A histidine on a strand of the target sits among leucines and other nonpolar side chains, beside a loop carrying acidic residues. This is the site approached by a nanobody designed against a single-strand binding protein family protein from Sharpea. All structures and effects on binding described here are computed, and none has been measured.

Target sequence: MSSFVFIEGEVATMPDFEVLHSIHDDALMHIRVRRPFDDVPGRREYDLIPVTMWNGIGCEIRDRFEIGDRIKITGRLLNIEKQPLYEHYHVMIVRAHEYEKLE

Starting nanobody: QVQLQESGGGLEQPGGSLRLSCATSGVISDTYRFGWYRQAPGKQRELVATFFISGLTIYADFVEGRFTISRDNAKNTVYLQMNGLRPEDTAVYYCHAKDVTTRKRSELDYWGQGTQVTVSS

Numbering runs sequentially along each chain, with no antibody scheme, and mutations are always in the binder. At the start, CDR2 covers that histidine, target H30, while CDR1 and CDR3 form salt bridges with target D16 and E18. Each candidate is built on the current lead and compared with it.

The first candidate is S54A/V100I. In CDR2, S54 hydrogen-bonds to target H30 and rests against both H30 and L48, while V100 in CDR3 contacts target T13. The pair is strongly disfavored by the calculation, and no reliable binding mode emerges. Alanine removes the hydroxyl and isoleucine adds bulk, so either could be responsible.

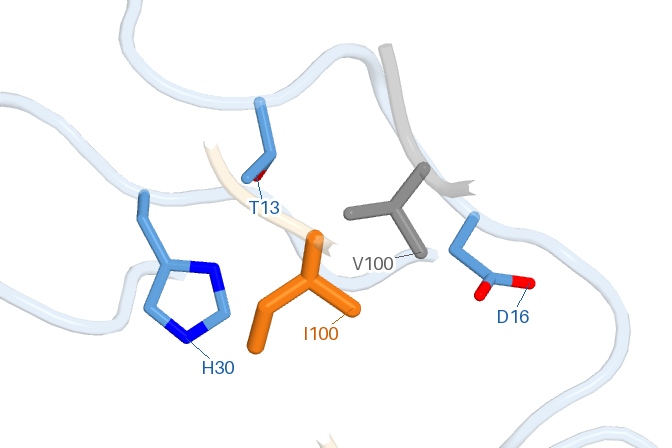
V100I near target T13, D16 and H30, with the old side chain in gray, the new one in orange and target residues in blue. These views use one predicted model apiece and draw its polar contacts as dashes; the description keeps to bonds found in a majority of the models.

R103K changes a CDR3 arginine that hydrogen-bonds to the backbone of target F65. The calculation favors it, and it becomes the current lead. On the target, the lysine bonds to the backbones of R62 and F65, lies against M14 and R62, and forms a salt bridge with E66. Its compact amine probably fits among these oxygens better than a broad guanidinium does.

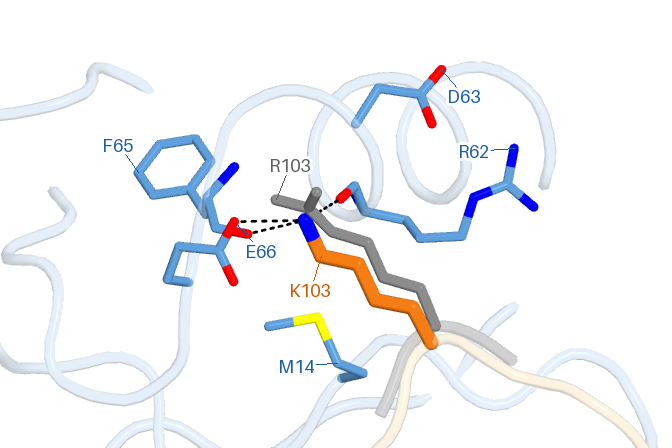
R103K with target M14, R62, F65 and E66.

S54E/K103R replaces the serine at target H30 and returns the lysine at target E66 to arginine. This is heavily disfavored, with no dependable pose. Since the starting design docks with R103, the likely cause is the larger, charged glutamate.

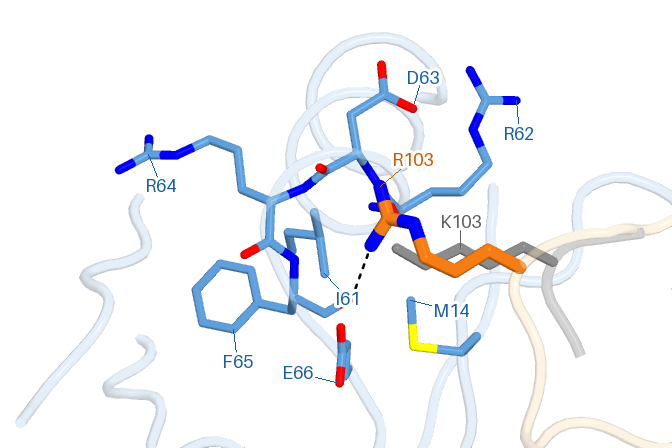
K103R with target M14, R62, F65 and E66.

S54I puts a branched hydrocarbon where the serine meets target H30 and L48. The calculation strongly disfavors it and cannot place the binder with confidence. Crowding, loss of the hydrogen bond, or both could explain this.

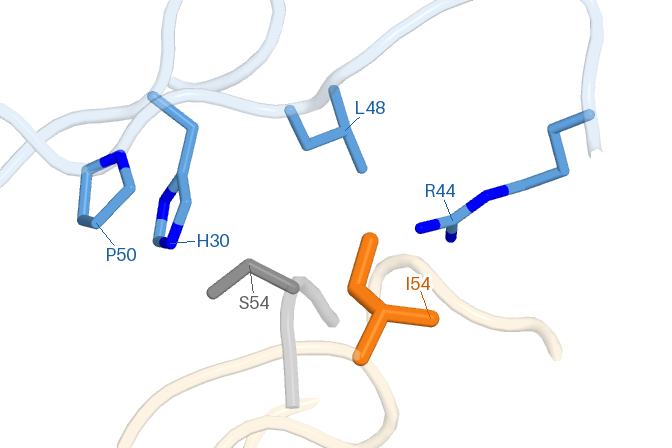
S54I beside target H30, L48 and P50.

K103E reverses the charge of the residue that engages target E66 and the nearby backbone. It is disfavored by a wide margin. The glutamate finds no stable partner and the binder shifts, separating I53 from target T13 and T101 from target I67, and breaking the backbone hydrogen bond between V100 and target M14. A carboxylate cannot donate to backbone carbonyls, and target E66 probably repels it.

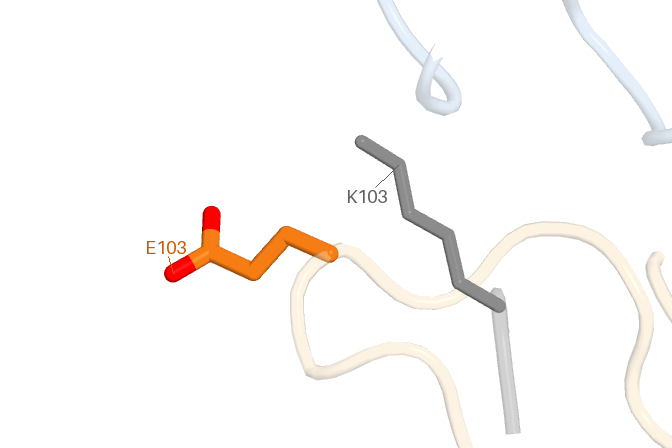
K103E, with the earlier binder superimposed on the new pose.

K98N removes a CDR3 charge that only grazes target D16 and E18 in the current lead. The mutation is disfavored. Asparagine makes no lasting contact, which suggests that even a loosely held lysine offers useful attraction to this acidic loop.

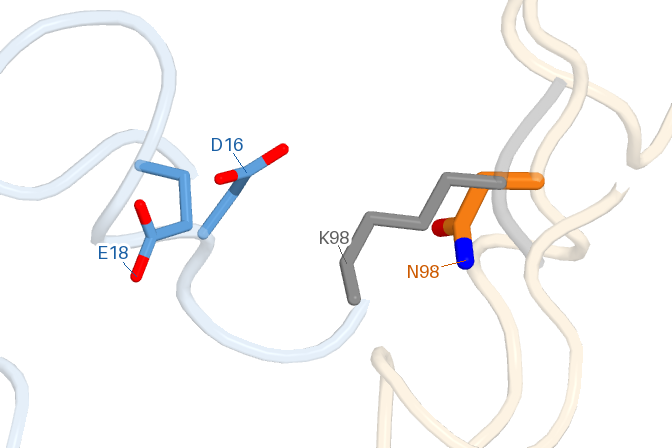
K98N near target D16 and E18.

D109Y replaces a CDR3 aspartate lying close to the like charge of target E18. The calculation is indifferent, so D109 stays. Tyrosine leans on target E18 and hydrogen-bonds to it, and K98 gains a salt bridge with target D16, but I53 leaves target T13. The gains and the loss may cancel.

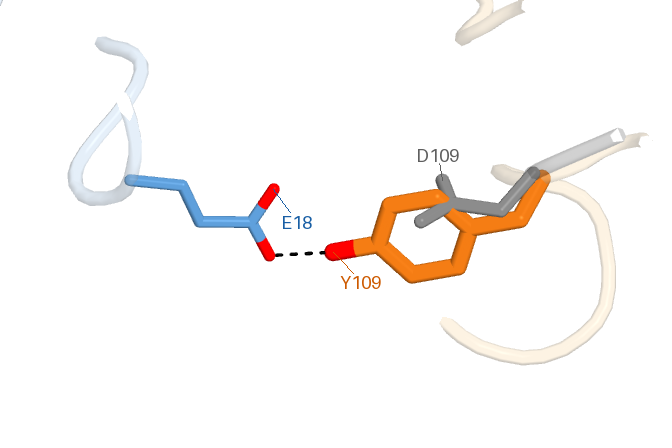
D109Y beside target E18.

S54L swaps the serine bonded to target H30 for leucine. It is sharply disfavored and yields no trustworthy pose. As with isoleucine, a large nonpolar group seems a poor substitute for a small hydroxyl, despite target L48 nearby.

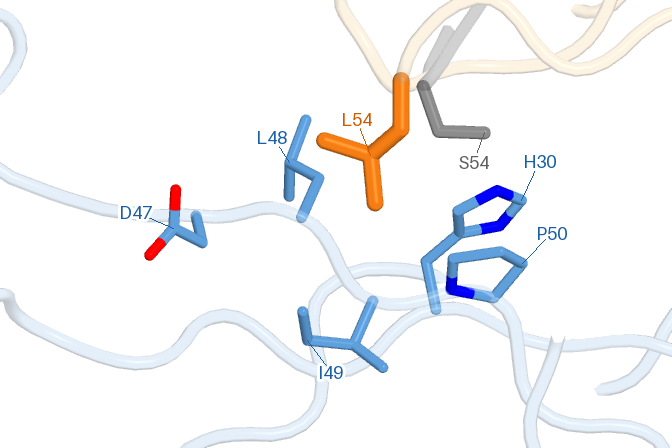
S54L overlaid on the earlier design's pose, with target H30, L48 and P50.

F52I alters the CDR2 ring that lies across target V19, L28 and H30. This candidate is strongly disfavored by the calculation. No convincing complex is predicted, perhaps because isoleucine's shape fits badly where the flat ring sits.

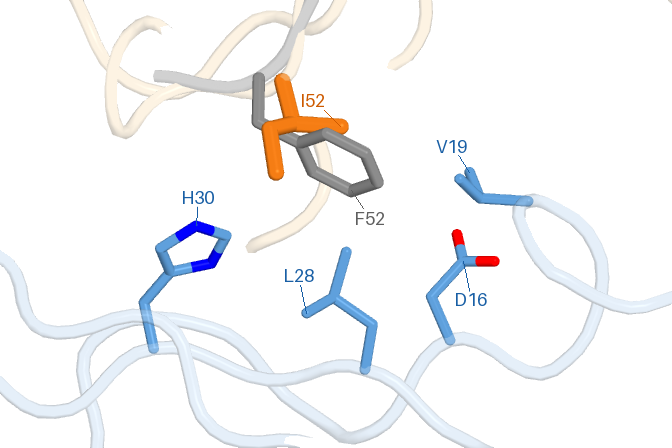
F52I among target V19, L28 and H30.

T57L changes a CDR2 residue with no consistent target contact. The result is about level, and the mutation is not kept. Leucine finds no partner either, while neighboring L56 loses touch with target P50 and I93 at no evident cost.

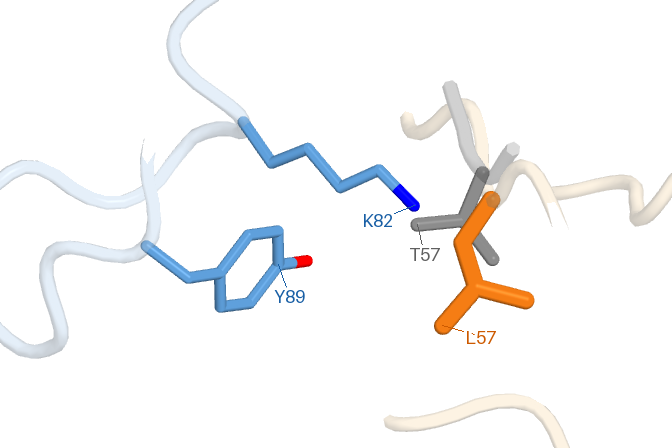
T57L near target K82 and Y89.

F52Y/T57S adds a hydroxyl to the ring over target V19, L28 and H30, and trims the unengaged threonine. The calculation has no real preference, leaving the current lead in place. Tyrosine holds target L28 and H30 and trades the V19 contact for a hydrogen bond to D16. S57 brushes target Q83, and I53 comes away from target T13 and L48, so lost packing may offset the new bond.

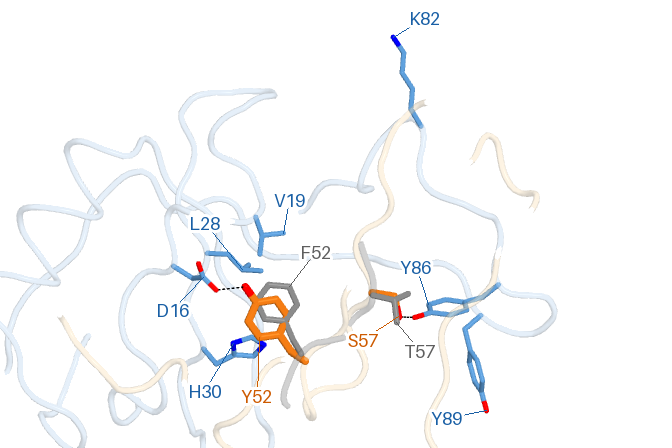
F52Y/T57S with target D16, V19, L28, H30, K82 and Y86.

T57S alone shortens that same noncontacting threonine. It is neither favored nor disfavored, and is dropped. Serine has no steady partner, and L56 loses target I93. Position 57 appears tolerant, presumably because its side chain does little at the interface.

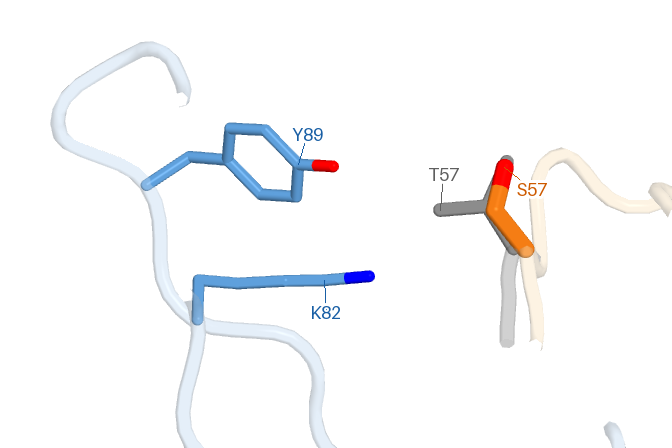
T57S near target K82 and Y89.

F52T exchanges the ring on target V19, L28 and H30 for a small polar side chain. The calculation rates it about the same, and F52 remains. Threonine only skims target L28 and H30, so the contacts do not explain why it is tolerated when isoleucine is not. Neither a strict need for a ring nor a ban on beta branching fits both results.

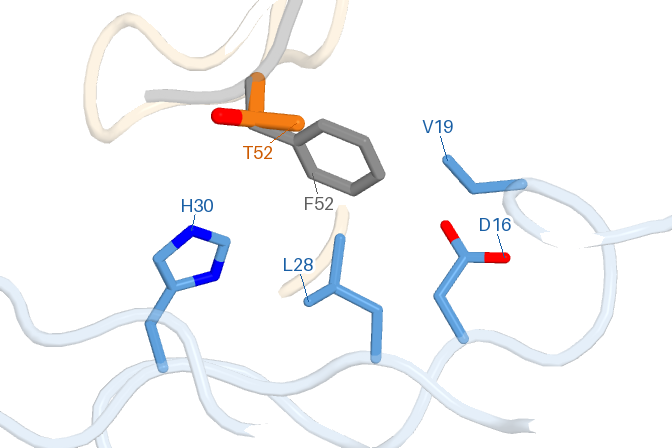
F52T among target V19, L28 and H30.

T101S takes a methyl group from the CDR3 threonine resting on target I67. This is disfavored. Serine scarcely reaches target A12 and I67, suggesting that the methyl supplies useful nonpolar contact.

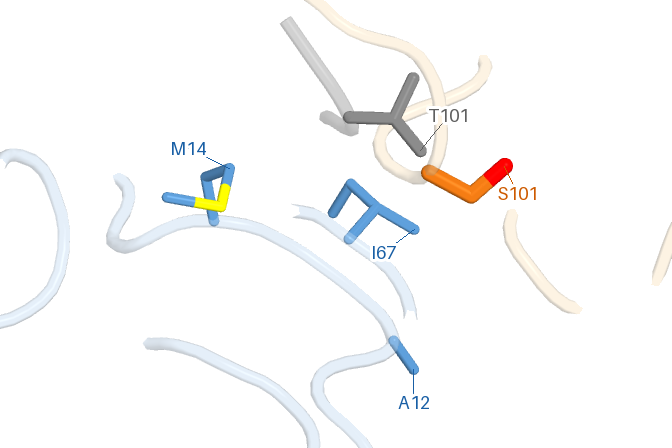
T101S with target A12, M14 and I67.

I53V shortens the CDR2 residue that contacts target T13 and L48. Favored by the calculation, it joins R103K in the current lead. Valine sits against target H30 instead, framework L47 gains target L20, and I58 leaves target V19. The smaller side chain may let the binder settle differently around the histidine.

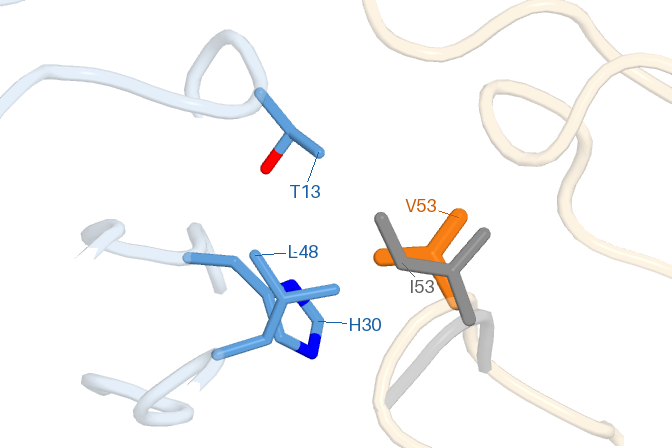
I53V with target T13, H30 and L48.

I28P/R33K makes two changes in CDR1, where I28 has no regular target contact and R33 forms a salt bridge with target D16. The pair is favored, and both are carried forward. Lysine keeps the bridge and also lies against target D16, proline stays off the interface, and framework T68 gains a hydrogen bond to target Y86. A better lysine fit or a stiffer loop could contribute, but neither mutation is tested alone.

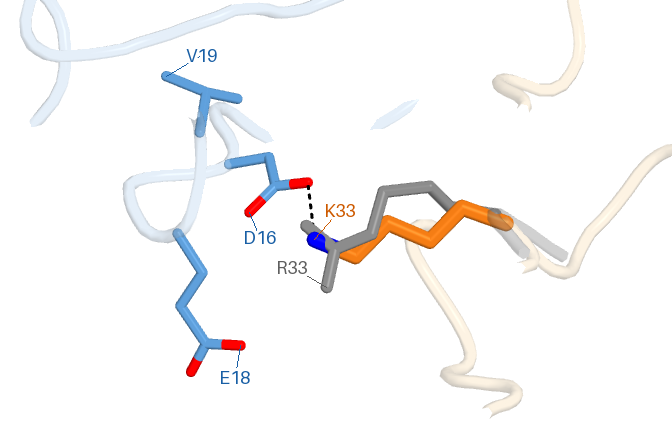
R33K with target D16, E18 and V19.

K98Y/T101I replaces the lysine now salt-bridged to target E18 and the threonine on target I67. The calculation heavily disfavors the combination and gives no reliable pose. Lost charge would be consistent with K98N, though added bulk at either position may also matter.

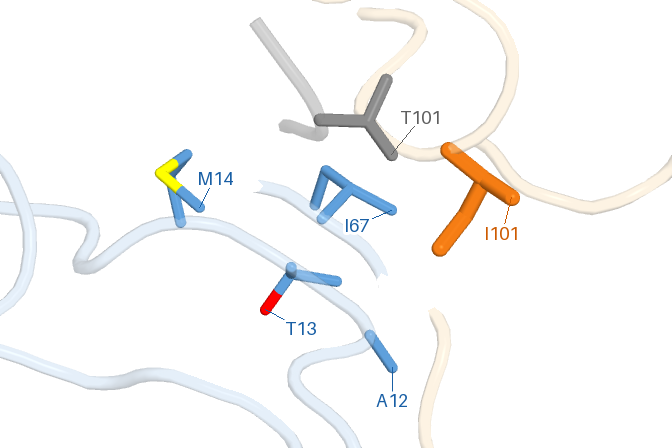
T101I overlaid on the earlier design's pose, with target A12, T13, M14 and I67.

T102I changes a CDR3 threonine in glancing contact with target M14. It makes little difference and is not retained. Isoleucine is equally marginal there, suggesting a peripheral position. Elsewhere, T57 gains a backbone hydrogen bond with target Q83 and L47 loses target L20.

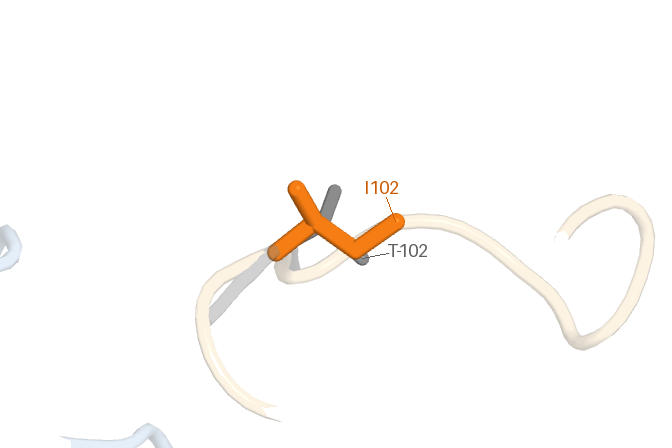
Close-up of T102I in the binder.

F52L/D99N replaces the ring on target V19, L28 and H30, along with a CDR3 aspartate that has no stable target partner. The candidate is disfavored by the calculation. Leucine keeps the ring's partners and asparagine gains none, but L47 loses target L20 and T68 loses its bond to target Y86. Either mutation might subtly change how the framework sits.

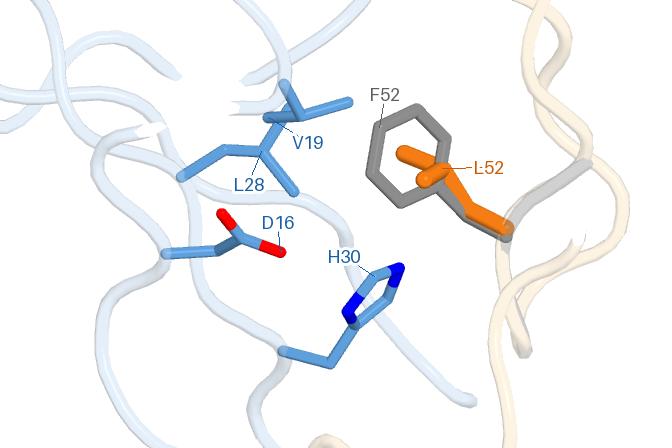
F52L among target V19, L28 and H30.

The best design overall carries I28P/R33K/I53V/R103K. It is strongly favored over the start, and its predicted interface is moderately confident.

Final sequence: QVQLQESGGGLEQPGGSLRLSCATSGVPSDTYKFGWYRQAPGKQRELVATFFVSGLTIYADFVEGRFTISRDNAKNTVYLQMNGLRPEDTAVYYCHAKDVTTKKRSELDYWGQGTQVTVSS

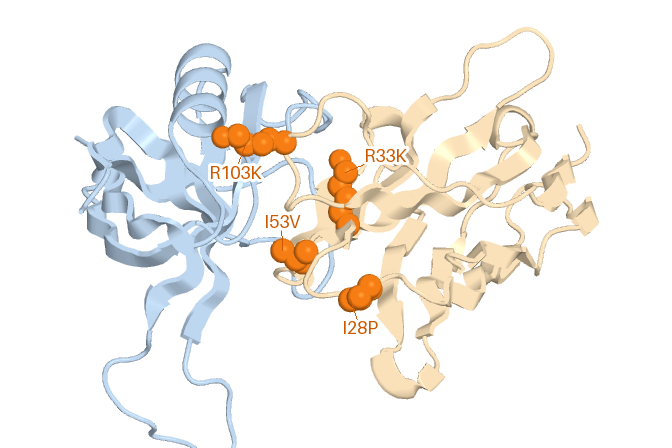
The final complex, with the target in pale blue, the binder in pale orange and the side chains that differ from the start as orange spheres.

For this target, the predictions favor a closely fitted CDR2 around H30. That means a small hydrogen-bonding serine at binder position 54, valine in preference to isoleucine at 53, and phenylalanine at 52, where tyrosine and threonine also appear tolerable. Around this core they favor lysines: at 103 for target E66 and the adjacent backbone, at 98 for target E18, and at 33, tested only together with P28, for target D16. Threonine at 101 suits target I67, while binder positions 57, 102 and 109 accept the substitutions tried without benefit.

The predictions argue against bulky or acidic residues at binder position 54, isoleucine at 52, a negative charge at 103, removing the positive charge at 98, and trimming the methyl at 101.